Mutating a minibinder against a MarR family regulator

The target is a MarR family winged helix-turn-helix transcriptional regulator from Micrococcales.

Target sequence: MDFNERAHRQWQAILPGKDVDSLLTTGRILRIASFLLATSEEIVGAHNLTRGEFDLLSAVRRSGKNCRATELSVLTKSSGAAITKRLDRLSAAGLVSRQVLPRDRRVVMVDLTDAGRELVDKLLPLVTVAEGKLLADFDEQEIKQFGEFLARLQAAVDPVQY

Starting binder: MTREEAIREFRRRAARLYEEALRAPDPRAMFNIFDDNIDDLVTWLHSQGLSRADRLALKAEFYGPQLETQLGFFLKFGPEAFRRAAQ

Folding the sequences together gives this model.
Amino acid sequence: MDFNERAHRQWQAILPGKDVDSLLTTGRILRIASFLLATSEEIVGAHNLTRGEFDLLSAVRRSGKNCRATELSVLTKSSGAAITKRLDRLSAAGLVSRQVLPRDRRVVMVDLTDAGRELVDKLLPLVTVAEGKLLADFDEQEIKQFGEFLARLQAAVDPVQY
Amino acid sequence: MTREEAIREFRRRAARLYEEALRAPDPRAMFNIFDDNIDDLVTWLHSQGLSRADRLALKAEFYGPQLETQLGFFLKFGPEAFRRAAQ
């Protein structure tokens, strides 16, 4: 009996007639997510990045040369203050570059340096392989179906189209 | 700082961050409080010479309640409120 199944039984006894079934679904997602975040931060931390900085580098990598700083806030679901701080640290580390658009000084364009690109391309597989080990007991069809259920749930909580 | 002192200090910093986040007026402000402070907290943790096992345990201890706080805002306001706040 895992933590969430035990909590579900306990809450059913304490609050009979109340719907507490989310402990078996979204509650399990929360416990798994805390492990994933801790693990991925250890992987990227060995390369002197936080997870937030890695997510920012990854967003720039996917966006190509036309990435605007304002797009990064949306793409990473981060505050403008967090994006600015992360870009400052990544720029100081030689991983990103910033350029004010000559025709509109309010626009800041962001690109990876060669070092930034190499680091992201190295780290992403390390993170995804480590995360993929959680699914080792699932077959390909089960993984596909799980991904489809998660995509439907994600659409409900994240309204932004990418 | 000793191992035990570093663990205690991390927990103190994490607790203060939760107190601030729980007072946030809306889901976007709550997310921003965590986003604005998480890198400094994690960077500090990595600078303390703690073992990998200690860092993993403290991070899992931190992220569990952080995610539950965010879920609490989602349950209180619903997905539509998050869509409006995110824009």
């Amino acid at each position: 009996m895992d933590f969430n199944e035990r909590a579900h039984r306990q809450w059913q006894a304490i609050l009979p007639g109340k719907d507490v079934d989310s402990l078996l679904t979204t509650g399990r997602i929360l416990r798994i997510a805390s492990f994933l975040l801790a693990t991925s931060e250890e992987i990227v931390g060995a390369h002197n990045l936080t997870r937030g900085e890695f997510d920012l580098l990854s967003a720039v990598r996917r966006s190509g040369k036309n990435c605007r700083a304002t797009e990064l806030s949306v793409l990473t679901k981060s505050s403008g203050a967090a994006i600015t701080k992360r870009l400052d640290r990544l720029s100081a580390a030689g991983l990103v570059s910033r350029q004010v658009l000559p025709r509109d000084r309010r626009v800041v364009m962001v690109d990876l340096t060669d070092a930034g690109r190499e680091l992201v391309d190295k780290l992403l597989p390390l993170v995804t392989v480590a995360e993929g080990k959680l699914l080792a007991d699932f077959d390909e069809q089960e993984i596909k179906q799980f991904g489809e259920f998660l995509a439907r749930l994600q659409a409900a909580v994240d309204p932004v189209q990418y | 700082m000793t191992r035990e002192e570093a663990i205690r200090e991390f927990r103190r910093r994490a607790a203060r961050l939760y107190e601030e986040a729980l007072r946030a007026p809306d889901p976007r402000a709550m997310f921003n409080i965590f986003d604005d402070n998480i890198d400094d907290l994690v960077t500090w943790l990595h600078s303390q010479g703690l073992s990998r096992a200690d860092r993993l345990a403290l991070k899992a201890e931190f992220y569990g309640p952080q995610l539950e706080t965010q879920l609490g805002f989602f349950l209180k306001f619903g997905p539509e409120a998050f869509r409006r706040a995110a824009q």

All structures and binding outcomes here are computed predictions, not measurements.

1. Problem: In the binder's second helix, Asp35 rests against the target's Ser78, and Ile38 grazes its Arg86. What happens with histidine in place of Asp35 and leucine in place of Ile38? Solution: Predicted affinity is lower, so the starting design remains the parent. His35 only brushes the target's Arg86, and Leu38 its Glu41. Losing the Ser78 contact may contribute.

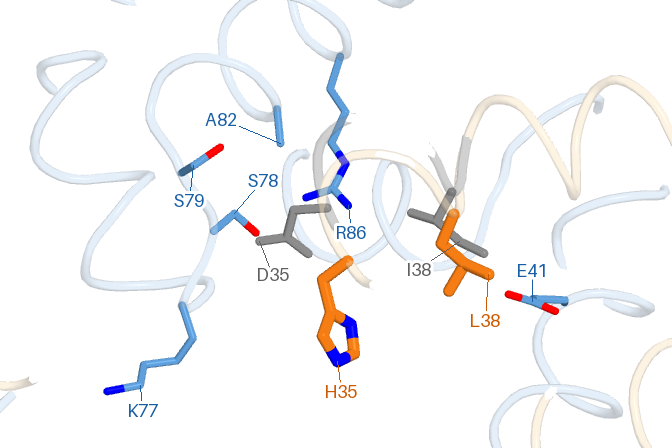
Histidine for Asp35 and leucine for Ile38 near the target's Glu41, Ser78 and Arg86, with old side chains gray, new ones orange and target residues blue. Each close-up shows one of several predicted models, with close polar atoms joined by dashes; the text counts only contacts that most of the models share.

2. Problem: Lys59, in the binder's third helix, lies against the target's Ala38 and Glu41 and forms a salt bridge with Glu42. How does asparagine there fare, with serine in place of Asp35? Solution: The mutant has lower predicted affinity. Ser35 hydrogen-bonds to the target's Ser79 backbone, but Asn59 reaches only Ala38, perhaps being too short to cover the glutamates.

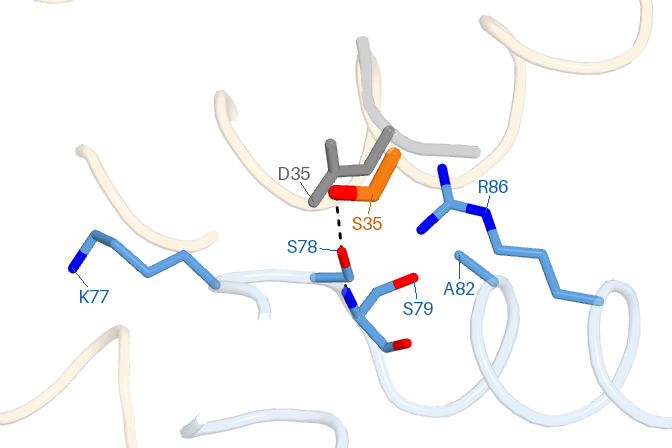
Serine for Asp35 near the target's Ser78 and Ser79.

3. Problem: The third helix's Leu67 contacts the target's Ala33, Ser34 and Leu37. What about methionine in its place, with arginine in place of Lys59? Solution: Predicted affinity comes out lower. Arg59 moves the salt bridge to the target's Glu41, while Met67 trades Ser34 for Leu30. These exchanges offer no clear explanation.

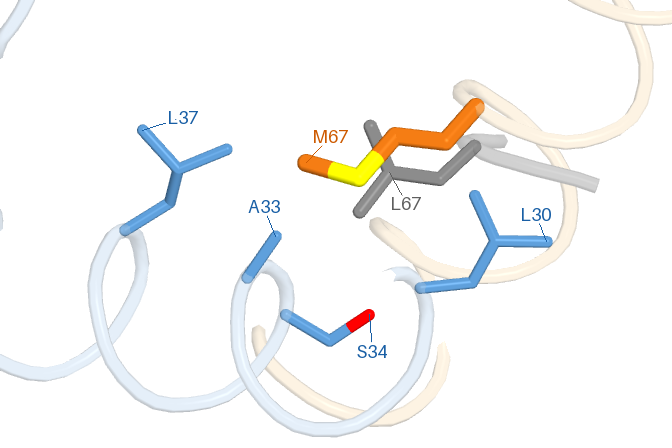
Methionine for Leu67 near the target's Leu30, Ala33, Ser34 and Leu37.

4. Problem: Arg52, in the third helix, skims the target's Glu42, and Arg83, in the fourth, leans on its Pro159. What follows from histidine in place of Arg52 and alanine in place of Arg83? Solution: Predicted affinity is about the same, and the parent stays. His52 hydrogen-bonds to Glu42, while Ala83 makes no lasting contact. Either both arginines matter little or the effects cancel.

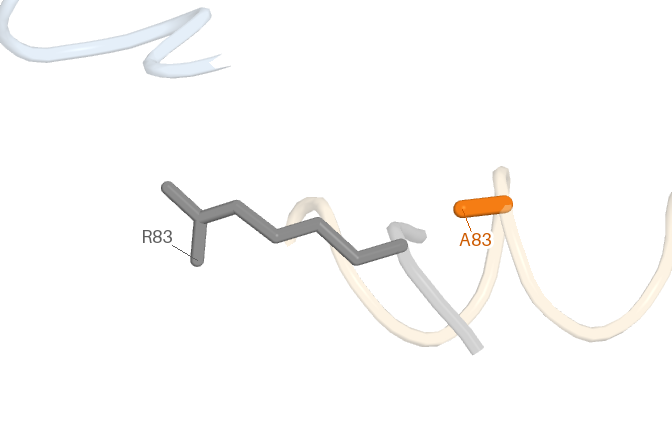
Alanine for Arg83, with the old binder overlaid on the new pose and no target residue near enough to draw.

5. Problem: How does the binder respond to threonine in place of Asp35, beside the target's Ser78, and tryptophan in place of Ile38, just within reach of its Arg86? Solution: Predicted affinity is far lower, and no reliable binding arrangement emerges. The bulky tryptophan may not fit, though threonine could share the blame.

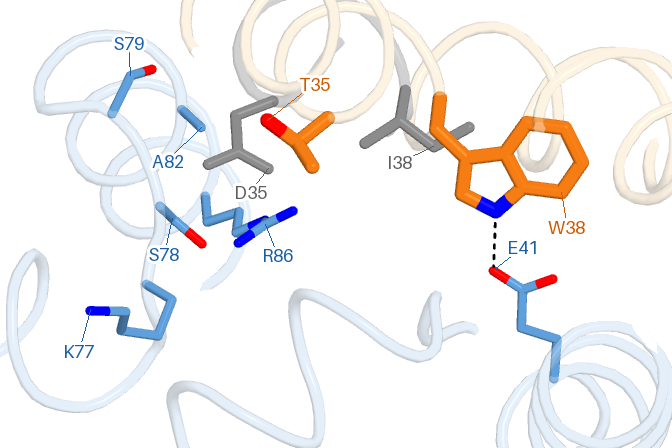
Threonine for Asp35 and tryptophan for Ile38, with the target's Glu41, Ser78 and Arg86.

6. Problem: Leu71, in the third helix, hardly reaches the target's Leu30. What does threonine there do, with leucine in place of Asp35? Solution: The pair gives lower predicted affinity. Leu35 still meets the target's Ser78, and Thr71 stays marginal. A greasy side chain may be ill suited to this polar target loop.

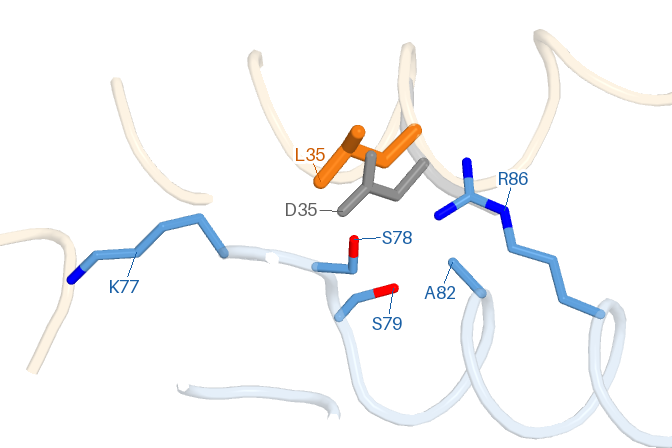
Leucine for Asp35 near the target's Lys77, Ser78 and Ser79.

7. Problem: The third helix's Tyr63 covers the target's Ser34, Leu37, Ala38 and Glu41, hydrogen-bonding to the last. What if histidine replaces it, with phenylalanine in place of neighboring Leu67? Solution: Predicted affinity ends up lower. His63 keeps the hydrogen bond but loses the target's Ala38, while Phe67 adds Leu30. The smaller, more polar histidine may cover this helix face less well.

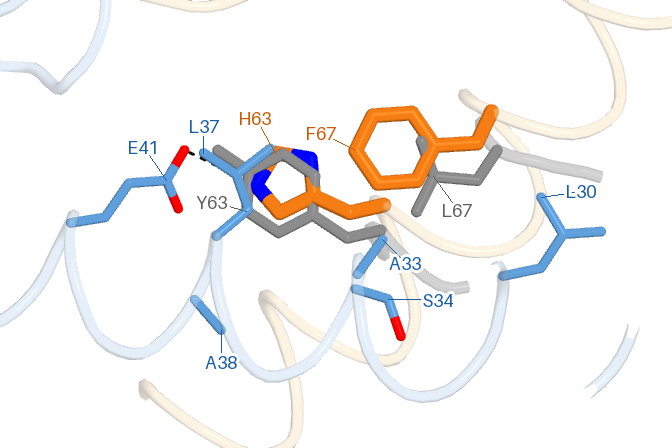
Histidine for Tyr63 and phenylalanine for Leu67 along the target's Ser34, Leu37, Ala38 and Glu41.

8. Problem: What does asparagine in place of Asp35, against the target's Ser78, do on its own? Solution: Predicted affinity is lower. Asn35 keeps that contact and even adds a hydrogen bond to the target's Lys77 backbone. Since its shape resembles aspartate's, the missing charge is the likely cause: the target's Lys77 and Arg86 are nearby, and every substitute tried here removes the negative charge.

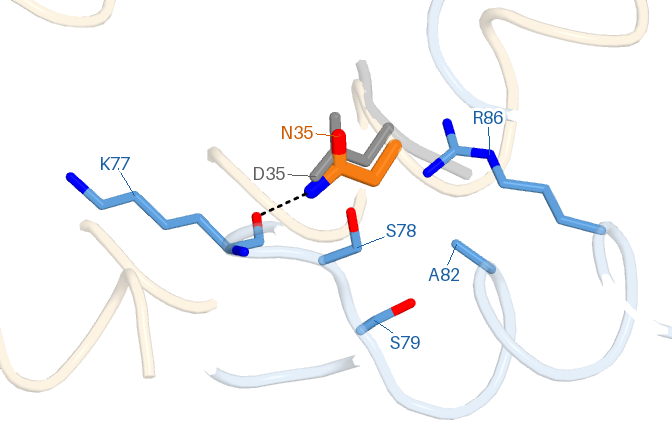
Asparagine for Asp35 near the target's Lys77, Ser78 and Arg86.

9. Problem: In the second helix, Asp36 hydrogen-bonds to the target's Ser79 and, through a backbone bond, Lys85, while His46 touches its Gly45. What comes of asparagine in place of Asp36 and arginine in place of His46? Solution: Predicted affinity is higher, and this mutant becomes the parent. Asn36 keeps only the Ser79 bond. Arg46 hydrogen-bonds to the backbone of the target's Gly45 and Leu49 and contacts Asn48, despite nearing the like-charged Arg89. Its reach may help, but neither mutation is tested alone.

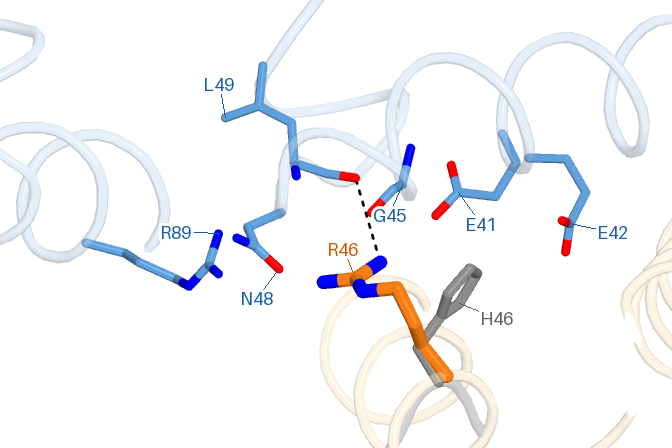
Arginine for His46 near the target's Gly45, Asn48, Leu49 and Arg89.

10. Problem: Ala86, in the fourth helix, has a backbone hydrogen bond with the target's Ser73. Does valine in its place matter? Solution: Predicted affinity hardly moves, and alanine stays. Val86 loses the bond and just grazes the target's Lys77, suggesting this position contributes little.

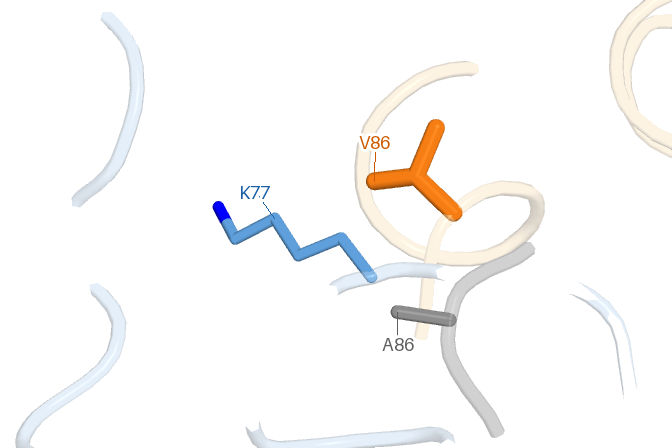
Valine for Ala86 near the target's Lys77, with the old binder overlaid on the new pose.

11. Problem: Lys59 now contacts the target's Ala38, Glu41 and Glu42, retaining its salt bridge, and adjacent Ala60 touches the target's Phe35. What about leucine in place of Lys59 and valine in place of Ala60? Solution: The mutant has higher predicted affinity and becomes the parent. Leu59 keeps those contacts without the salt bridge, Val60 adds the target's Ser34, and the binder's Tyr63 regains a hydrogen bond to Glu41 lost in mutant 9. Nonpolar packing over Ala38 and the glutamates' carbon stems may be worth more than an exposed charge pair.

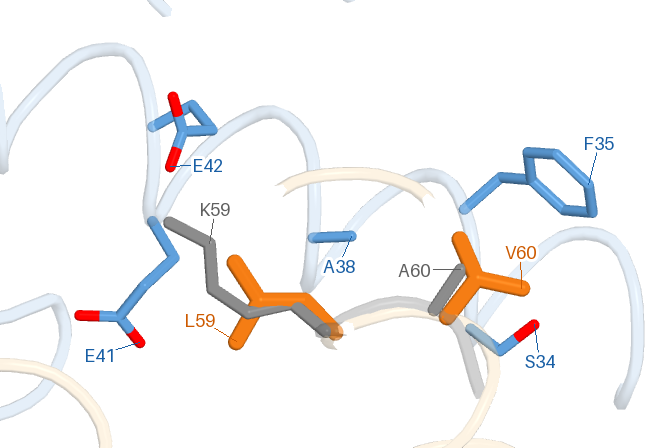
Leucine for Lys59 and valine for Ala60 against the target's Phe35, Ala38, Glu41 and Glu42.

12. Problem: Pro65, in the third helix, has no persistent target contact. What does glycine in its place do? Solution: Predicted affinity is higher, making this the new parent. Gly65 makes no steady contact either, and the binder's Arg46 loses its Leu49 bond, so contacts do not explain the gain. Removing a proline may let the helix settle differently.

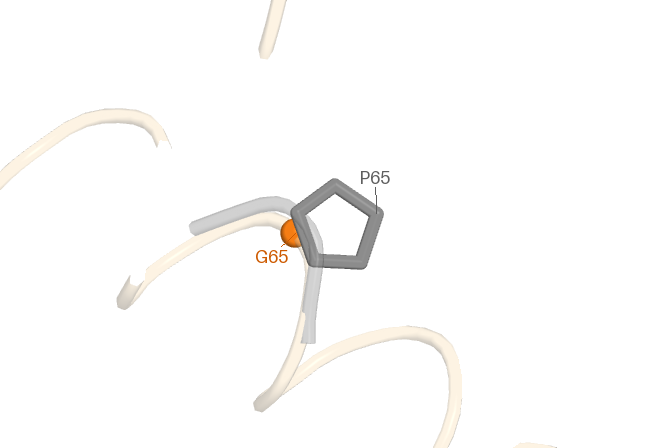
Glycine for Pro65, with no target residue near enough to draw.

13. Problem: Arg46 now hydrogen-bonds to the target's Gly45 backbone and Asn48, and Val60 meets its Phe35 and Ala38. What happens with histidine back in place of Arg46 and alanine in place of Val60? Solution: Predicted affinity is essentially unchanged, and the parent stays. His46 touches only Gly45, and Ala60 only Phe35. This hints that Asn36 and Leu59 mattered more in their respective pairs, though neither is isolated.

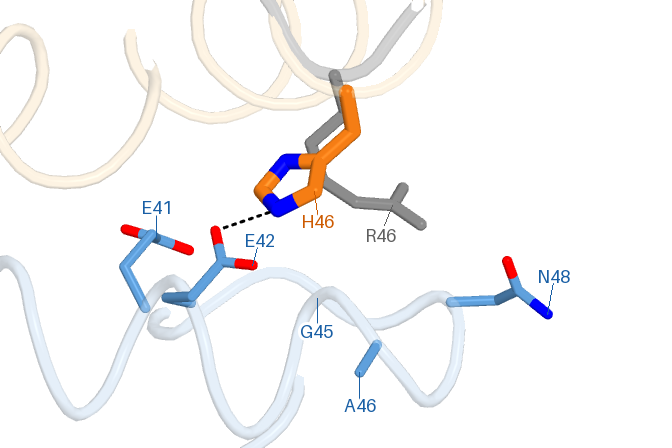
Histidine for Arg46 near the target's Gly45 and Asn48.

14. Problem: The third helix's Leu56 sits against the target's Ala38 and Glu42, while Leu71 skims its Leu30. How do phenylalanine in place of Leu56 and tyrosine in place of Leu71 fare? Solution: Predicted affinity holds level, and neither is kept. Phe56 covers the target's Phe35, Ala38 and Thr39, apparently an even trade, while Tyr71 remains peripheral.

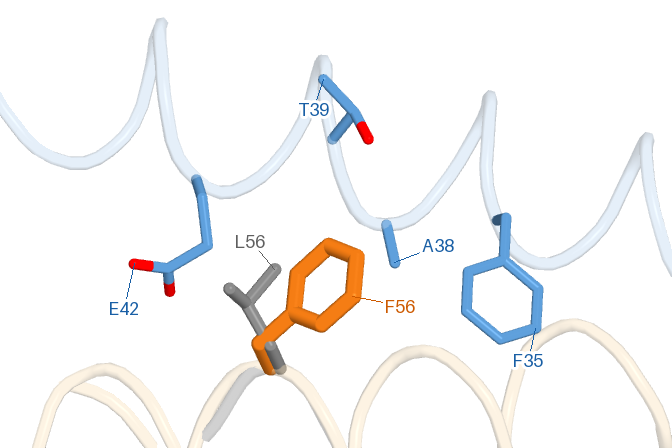
Phenylalanine for Leu56 near the target's Phe35, Ala38, Thr39 and Glu42.

15. Problem: Asp40, in the second helix, forms a salt bridge with the target's Lys85. What is the effect of proline in its place? Solution: Predicted affinity is much the same, so the parent stands. Pro40 has no stable target contact, suggesting that the bridge is dispensable.

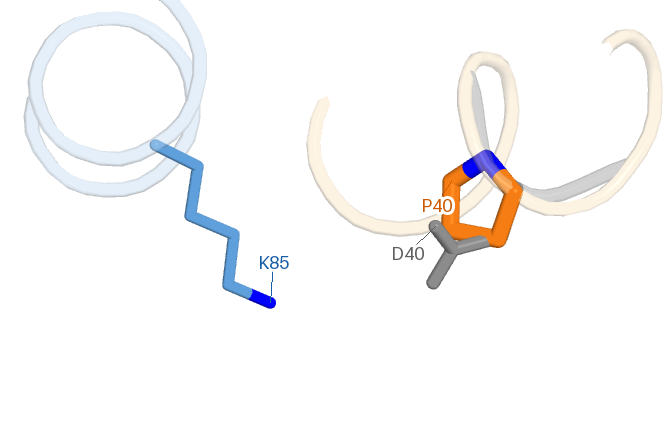
Proline for Asp40 near the target's Lys85.

The best design is mutant 12, carrying Asn36, Arg46, Leu59, Val60 and Gly65, with far higher predicted affinity than the start and a confidently modelled interface.

Final binder: MTREEAIREFRRRAARLYEEALRAPDPRAMFNIFDNNIDDLVTWLRSQGLSRADRLALLVEFYGGQLETQLGFFLKFGPEAFRRAAQ

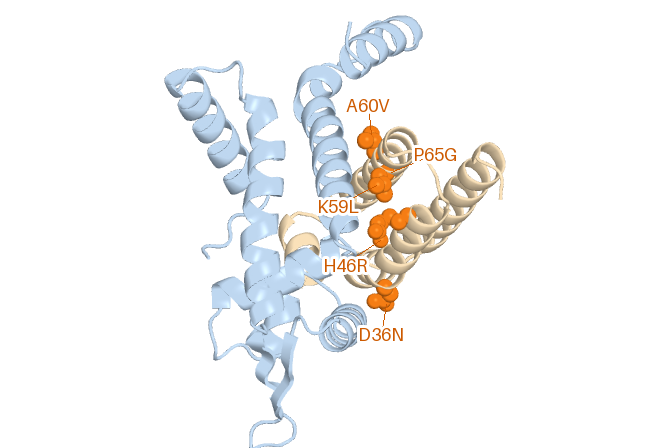
The final complex, target pale blue and binder pale orange, with side chains that differ from the start as orange spheres.

The predictions favor a largely nonpolar third helix, with Leu56, Leu59, Tyr63 and Leu67 covering the target's helix from Ala33 to Glu42. The binder's Tyr63 and Arg55 add polar links to the target's Glu41 and Glu42. At position 65, glycine is preferred to proline.

On the second helix they favor polar side chains: Asp35 by the target's Ser78, and Asn36 bonded to its Ser79. The binder's Asp39 pairs with the target's Thr50 and Arg86, though it is never varied. Binder positions 40, 46, 52, 56, 60, 83 and 86 appear tolerant of the changes tried. The clearest thing to avoid is removing Asp35's charge; with less certainty, avoid tryptophan at 38, asparagine or arginine at 59, and histidine at 63.